# Design review: a minibinder against a Hydrogenobaculum TetR regulator

The binder covers a mostly helical surface of a TetR-family transcriptional regulator from an unclassified Hydrogenobaculum, where hydrophobic side chains lie among charged ones. Its first two helices and their connecting loop face this surface. Every structure here, and every gain, loss or tie, is a computational estimate rather than a measurement.

Target sequence: MHKTVEEKTPQRESTKDKIIEIAAEIISQEGLRGFTAKNIATRLNITDAAIFKHFKDMNDIVQAVVKKYTGECLTAIRSIVFDRDLSIQQKIDKIMDTHMDMLEKSKGAIPVLCFEISRSNIYDNRAVVSFLENYFDLISILFHRGIEEGIIKKDLDIEEAAFTFLGLLQSRVFIWFLRGKEGSIVKDKKTLKMLFEEGLFDASP

Starting binder, 82 residues: ERRRSEKQRKALLRRLKRLLKSIEDDDDDEEDDRTAEAIFDIVEEILAKHGDKLSEELKEEFEELKDELEEEMEDFEEDRER

Structure prediction before any mutation:
């Protein structure tokens, strides 16, 4: 009922949003080592005090960054899992492509952030745990439906299959790190997808 | 076997409930409606195809989730039907 004032939000991005985006850039480029109030302030040409007008502390910023990046991932995956126009096989194939593309787009920032936060004594890992639980639930729901439809091997442990799915995708970031972060994180999707899909799908006529 | 299928369906129910709670915290109303509809369809399929294979307790839990989703979907859909 109210006017259409909401679409005319003030200015482009709020200062809070700019801090989140710059923090995400810093983490993507420099990891958590570069994630400091000083670095953010320098890049935005503001003071440390201005940052902390919007966030309680650095942990608050980390949580916002994690929520932004992982939210995009969950939205994309959820959209595929529940797409009525796709078969189970098409959903699994597309999720692998989407996940690998997101790894490439972010230059591995999301898995690096999640790992560093989880082993850190400084930052709260609740957003990381929530992301992993939700992602795992979405994949598990898909696999359960695949078993019910006879597409996926019915003797598989769903939890182990979902762990294997995530682990196979994440391993590309680890290898990329070991090779000095040169080139694409995911060079060849075909072999990884073929091995996982042949192990997952019921090959009966 | 029957016990393995029961365990898997119990786990599925728990995951569906958790997913439903997660979208209640999200601001993407269109995606939330689509997700709620998909959860409803899954629950309805389980009850229709496998209802006689569920324990009475598990069947009741699926029916409760179905009713909750029906109520939510009718309220939201009527407000946004265009």
């Amino acid at each position: 009922m109210h006017k259409t004032v909401e679409e005319k939000t003030p200015q482009r991005e709020s200062t809070k949003d700019k801090i989140i985006e710059i923090a995400a850039e810093i983490i993507s480029q420099e990891g958590l080592r570069g994630f400091t109030a000083k670095n953010i302030a320098t890049r935005l040409n503001i003071t440390d005090a201005a940052i902390f007008k919007h966030f309680k502390d650095m942990n608050d910023i980390v949580q916002a960054v994690v929520k932004k990046y992982t939210g995009e991932c969950l939205t994309a995956i959820r959209s595929i899992v529940f797409d009525r126009d796709l078969s189970i096989q098409q959903k699994i194939d597309k999720i692998m492509d989407t996940h690998m593309d997101m790894l490439e787009k972010s230059k591995g920032a999301i898995p690096v952030l999640c790992f560093e936060i989880s082993r850190s004594n400084i930052y709260d890992n609740r957003a990381v745990v929530s992301f992993l639980e939700n992602y795992f639930d979405l994949i598990s729901i898909l696999f359960h439906r695949g078993i019910e439809e006879g597409i996926i091997k019915k003797d598989l442990d769903i939890e182990e299959a979902a762990f294997t799915f995530l682990g196979l995708l994440q391993s590309r970031v680890f290898i990329w790190f070991l090779r000095g972060k040169e080139g694409s994180i995911v060079k060849d999707k075909k072999t990884l997808k073929m091995l996982f899909e042949e192990g997952l799908f019921d090959a009966s006529p | 076997e029957r016990r393995r299928s029961e365990k898997q369906r119990k786990a599925l129910l728990r995951r569906l409930k958790r997913l439903l709670k997660s979208i209640e915290d999200d601001d993407d109303d269109e995606e939330d409606d689509r997700t709620a509809e998909a959860i409803f369809d899954i629950v309805e399929e389980i009850l229709a195809k496998h209802g006689d294979k569920l324990s009475e307790e598990l069947k009741e839990e699926f029916e409760e989730l179905k009713d909750e989703l029906e109520e939510e979907m009718e309220d939201f859909e009527e407000d946004r039907e265009r």

Each trial modifies the incumbent, the best binder so far, and is compared with it.

## The charged rim and its hydrophobic neighbors

Trial 1. Flag on R14I, R18Y, S22A and E45Q: possible affinity loss. Binder R18 and E45 form salt bridges with target D137 and R145, which neutral replacements cannot keep; R14 and S22 contribute little contact. The variant has no reliable placement, so blaming the missing charges is an inference.

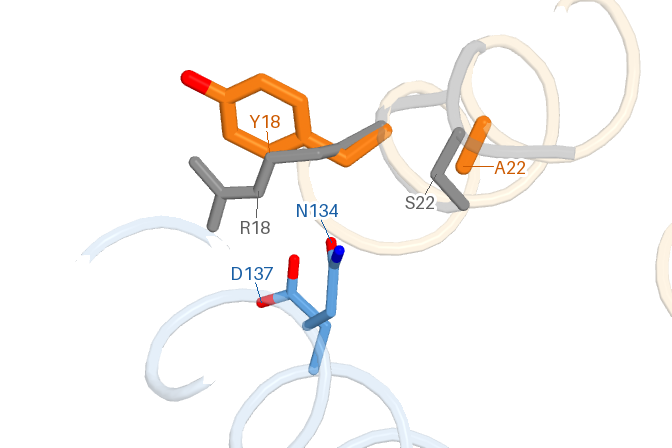
R18Y and S22A near target N134 and D137, with old side chains gray, new ones orange and target residues blue. Throughout, dashed lines are the polar contacts of just the one model drawn; the text goes by what most predictions agree on, which may be fewer bonds.

Trial 2. With D29Y and E37R applied, predicted binding is maintained. Binder position 29 stays clear of the target. Arginine at 37 gives up the salt bridge to target R84 and only grazes it, suggesting that this pair is dispensable.

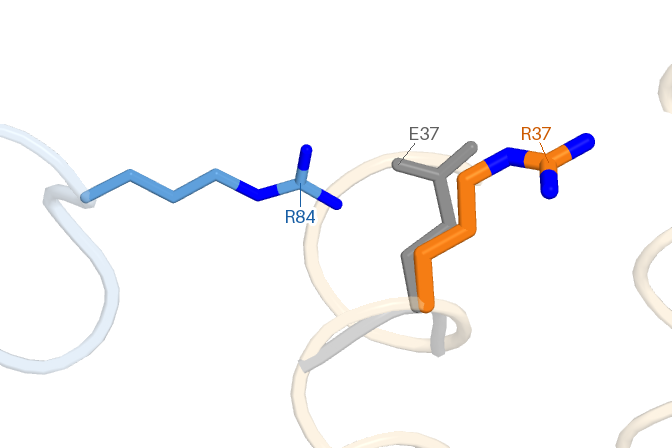
E37R beside target R84.

Trial 3. With R18V and I23K, predicted affinity falls. Valine removes the charge that pairs with target D137, while lysine puts a positive charge where binder I23 rests against target R78. Either could hurt, and the complex is too uncertain to separate them.

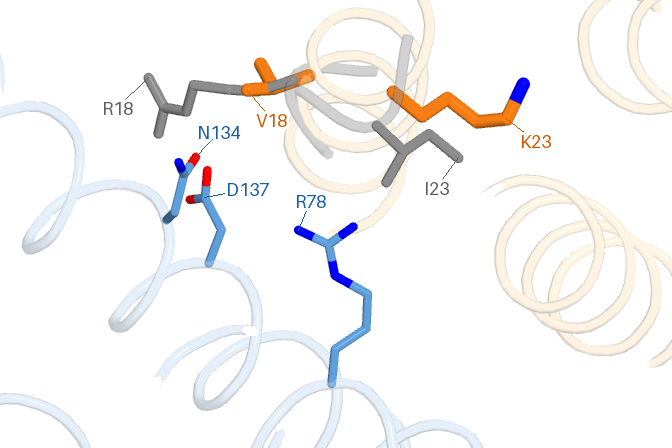
R18V and I23K with target R78, N134 and D137.

Trial 4. Given E37R and I42K, the model expects sharply diminished binding, with no dependable pose. E37R is tolerated in trial 2, so suspicion falls on I42K. Binder I42 lies against target R145, where a lysine would probably meet repulsion.

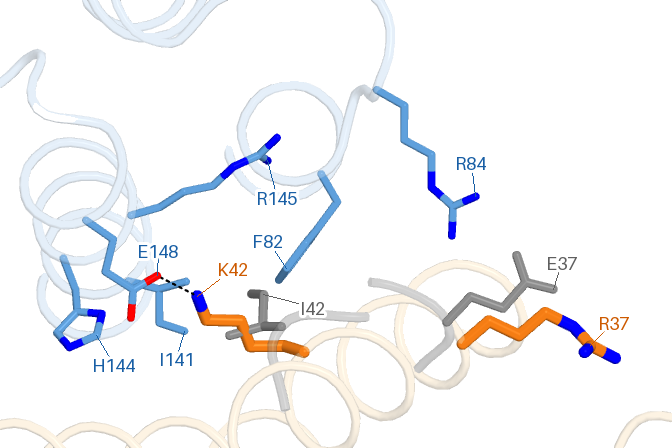
I42K and E37R with target F82, R84, H144 and R145.

## The loop and the start of helix 2

Trial 5. Where D26N and I39M are made, predicted affinity is preserved. Asparagine drops the salt bridge to target R78, but binder D32 picks it up, hinting that the loop's acids can cover for one another. Methionine at 39 adds contact with target F82, without net benefit for the pair. The starting design remains the incumbent.

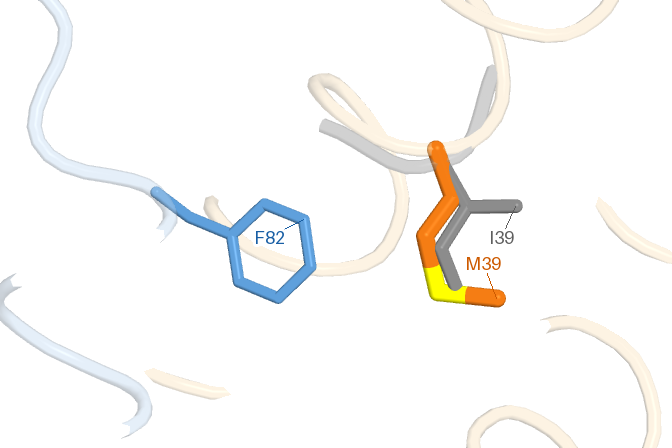
I39M beside target F82.

Trial 6. Computationally, the binder carrying E31L and E37D binds far more favorably than the incumbent and replaces it. The shorter aspartate keeps the salt bridge to target R84 and also packs against it. L31 has no lasting contact, whereas E31 brushes target T75, R78 and S79.

Elsewhere, binder D26 now pairs with target K67, binder D29 with target R78, and binder S22 hydrogen-bonds to target N134. Binder R4 lets go of target D155, and binder T35 of target R78. A better-seated loop may explain the gain, but neither change is tested alone.

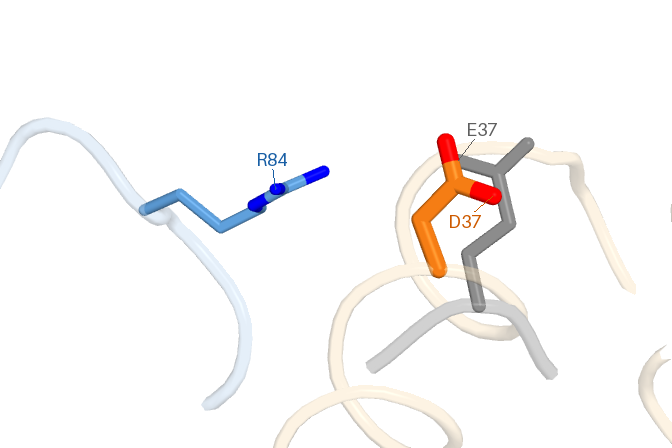
E37D beside target R84.

## Around target F82 and I141

Trial 7. Flag on I23V and I39M: possible affinity loss. The smaller valine hardly reaches target R78, and binder S22 loses its hydrogen bond. Position 39 now contacts target F82 as either isoleucine or methionine. Since I39M is tolerated in trial 5, I23V is the likelier cause.

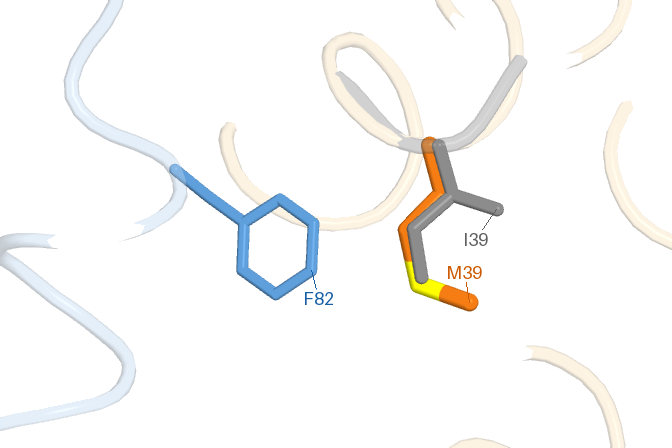
I39M against target F82.

Trial 8. With R9I, L12F, L19K and R34N applied, predicted binding is greatly reduced. The variant finds no convincing pose. Binder R9 and R34 give up the charges that pair with target E148 and with target D83 and D85, respectively. L12F adds bulk against target I141 and H144. L19K puts a charge against the hydrophobic target F82 and L138, which is plausibly costly, though not isolated here.

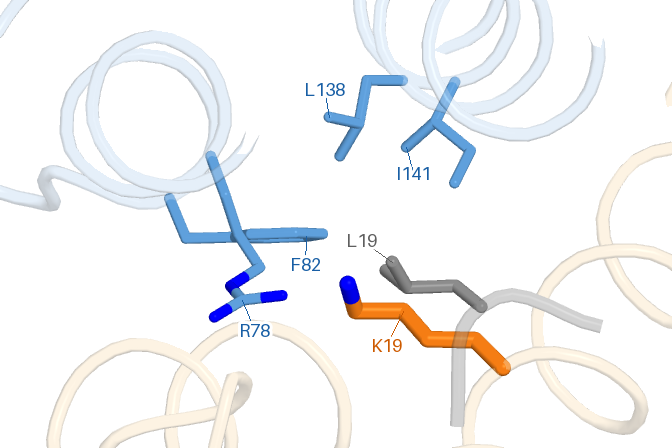
L19K, with the variant laid onto the earlier design's pose, among target R78, F82, L138 and I141.

Trial 9. With R9Q, K21R, R34E and A38G, predicted affinity rises, and all four changes are carried forward. Glutamine at 9 trades the salt bridge with target E148 for a hydrogen bond to target H144. Binder H50 now packs against target E148, although binder E45 comes close to that like charge. Position 21 stays off the interface.

E34 abandons the bridges to target D83 and D85, and G38 gives up most of alanine's contact with target F82 and R84. These contacts do not readily explain a gain. They do suggest that the lost arginines are not the main problem in trial 8.

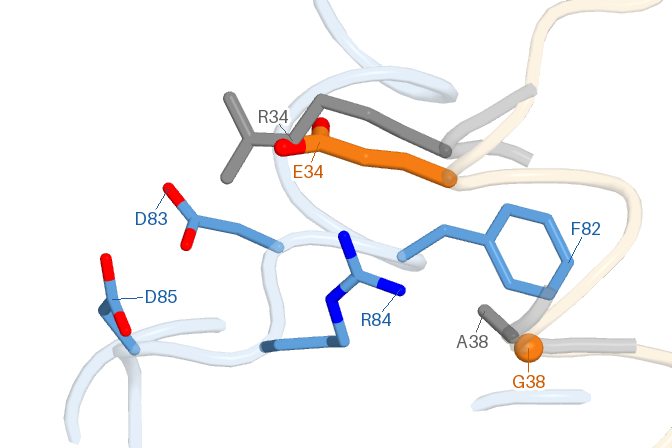
R34E and A38G with target F82, D83, R84 and D85.

## Along helix 1 and into the loop

Trial 10. Given Q8R, I23V, T35V and A48E, the model expects diminished binding. Where Q8 only brushes the surface, arginine packs against target H144 and I158 and hydrogen-bonds to the backbone of target K154 and L156. Binder V23 and V35 retain contact with target R78 and F82, respectively, and position 48 makes none.

However, binder D26 and D28 both leave target K67, with D26 turning to target R78. Losing that anchorage may outweigh the added contacts. I23V again accompanies a decline, though here its own packing survives.

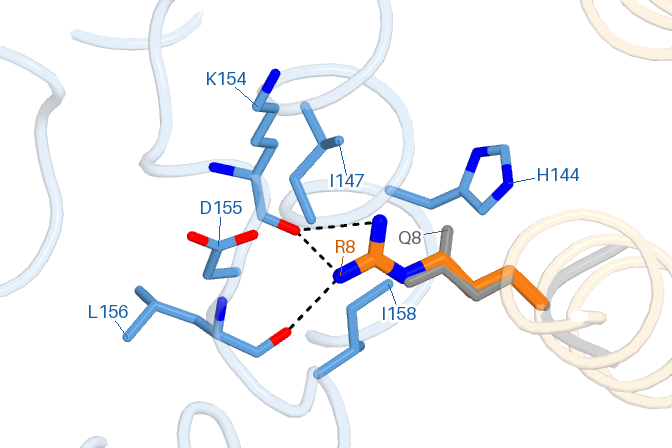
Q8R with target H144, K154, L156 and I158.

Trial 11. Where R15P, L16N, D26G and E34R are made, predicted affinity drops steeply. No trustworthy complex emerges. Binder R15 lies across target D137, S140 and I141 and forms salt bridges with target D137 and E159; proline cannot do this and probably disrupts helix 1. L16N puts a polar group against target I141, and D26G removes a partner for target K67. E34R merely restores the starting residue.

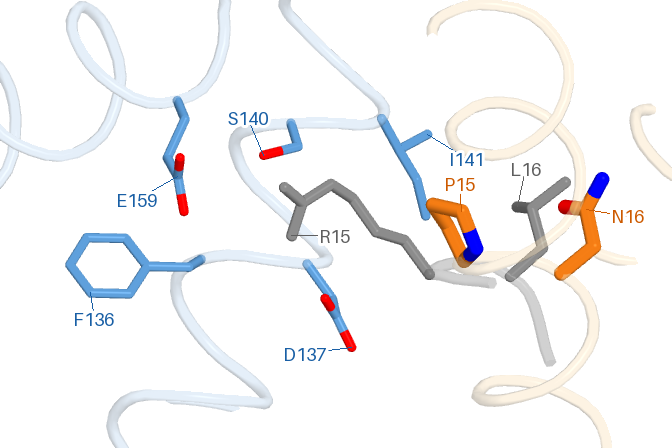
R15P and L16N with target D137, S140, I141 and E159.

Trial 12. Computationally, the binder carrying R18Y, D26Q, D28A and E34S binds far less favorably than the incumbent. Tyrosine packs along target E133, N134 and D137 and hydrogen-bonds to E133, while serine at 34 gains a hydrogen bond to the backbone of target F82. But the salt bridges from binder positions 18, 26 and 28 vanish, as does that between binder D37 and target R84. The new neutral contacts apparently cannot replace this charge pairing.

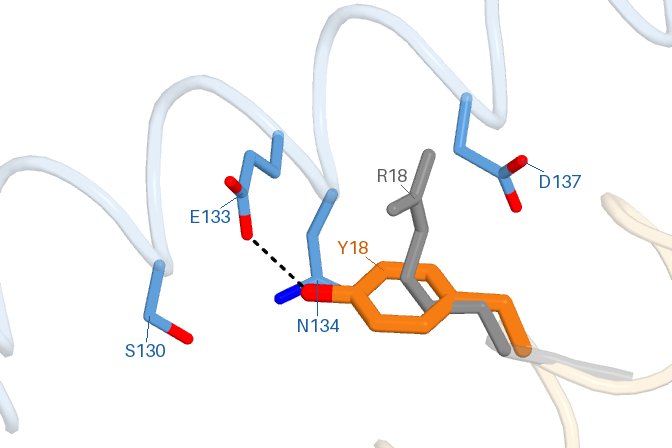
R18Y with target E133, N134 and D137.

## Target R84, K67 and the central patch

Trial 13. Flag on D37R and D79L: possibly no effect on affinity. Arginine again forfeits the salt bridge to target R84, and binder position 79, on helix 3, stays away from the target. This echoes trial 2 and argues against crediting that bridge for the gain in trial 6.

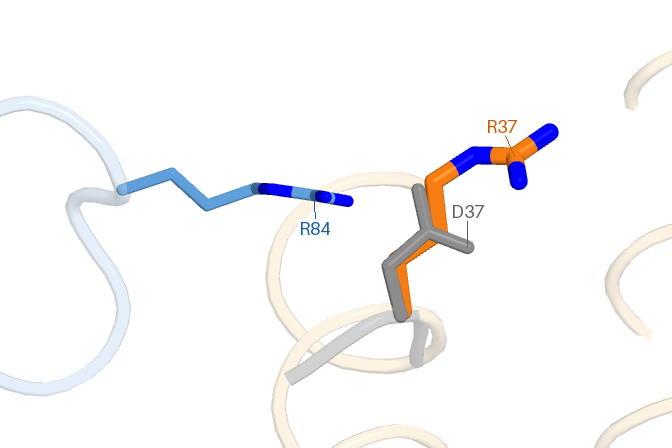
D37R beside target R84.

Trial 14. With L16I, S22L, D26A and D28S applied, predicted binding is much reduced. The binder adopts a different pose. Position 16 loses target I141, and leucine at 22, whose predecessor skims target N134, only grazes target R78, L138 and I141. Both salt bridges to target K67 disappear: binder A26 now brushes target F82, and the backbone of binder S28 hydrogen-bonds to target R84. Lost loop anchorage and altered helix packing could each drive the shift.

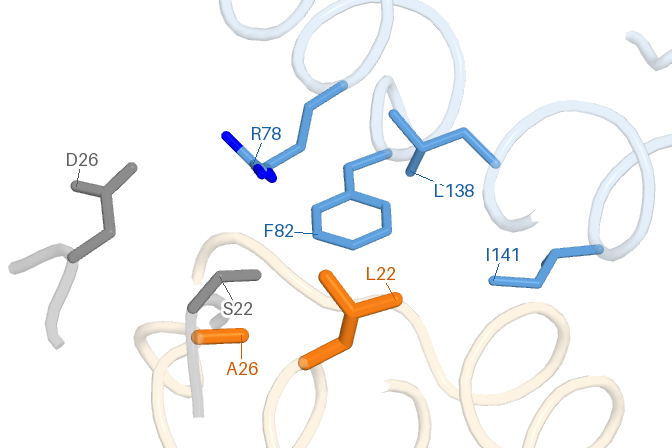
S22L and D26A, with the old binder laid onto the new pose, near target R78, F82, L138 and I141.

Trial 15. With L19M, D26Y, I39M and H50R, predicted affinity falls sharply. Binder M19 keeps leucine's contacts and adds target I141, and binder M39 still meets target F82. At 50, arginine replaces histidine's hydrogen bond and packing on target E148 with a salt bridge. Tyrosine at 26 lies against target K67, G71 and L74 and hydrogen-bonds to target T70. Yet binder D26, D28 and D29 all lose their salt bridges, again pointing to the loop as a likely cause.

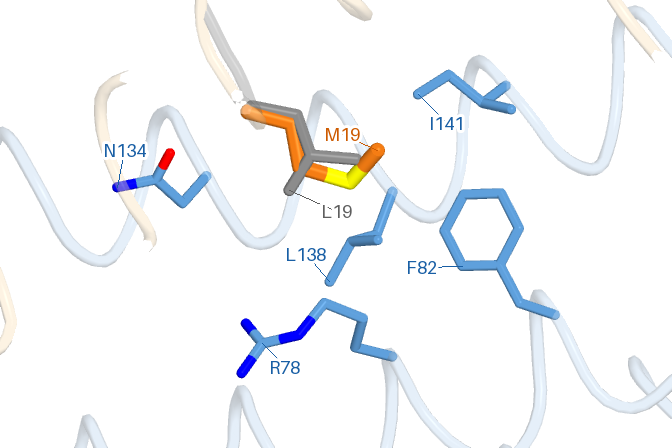
L19M with target F82, L138 and I141.

## What the target wants

The best design comes from trial 9 and carries R9Q, K21R, E31L, R34E, E37D and A38G. Its modelled interface is confident, and its predicted binding is far better than the starting design's.

Final binder: ERRRSEKQQKALLRRLKRLLRSIEDDDDDELDDETADGIFDIVEEILAKHGDKLSEELKEEFEELKDELEEEMEDFEEDRER

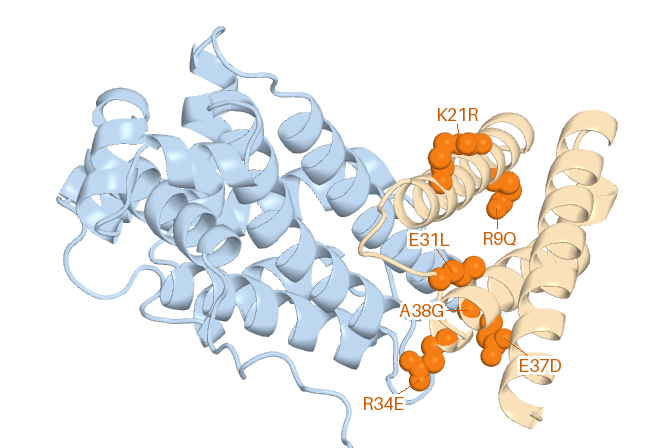
The final complex, with the target pale blue, the binder pale orange and side chains that differ from the start as orange spheres.

Because changes come in groups, these preferences are inferences. The predictions favor a hydrophobic center: binder L12 and L16 on target I141, L19 and I39 on target F82, I23 on target R78, and I42 on target R145.

Around it, they favor complementary charges: binder R15 and R18 facing target D137, E45 facing target R145, and above all an acidic loop, with D26 and D28 at target K67 and D29 at target R78. Polar Q9 and H50 suit the edge at target H144 and E148. The salt bridge from position 37 appears optional, as do arginines at 9 and 34.

The predictions disfavor lysine at 19, 23 or 42, valine at 23, proline within helix 1, and trading the charges of R18 or the loop for extra neutral contacts.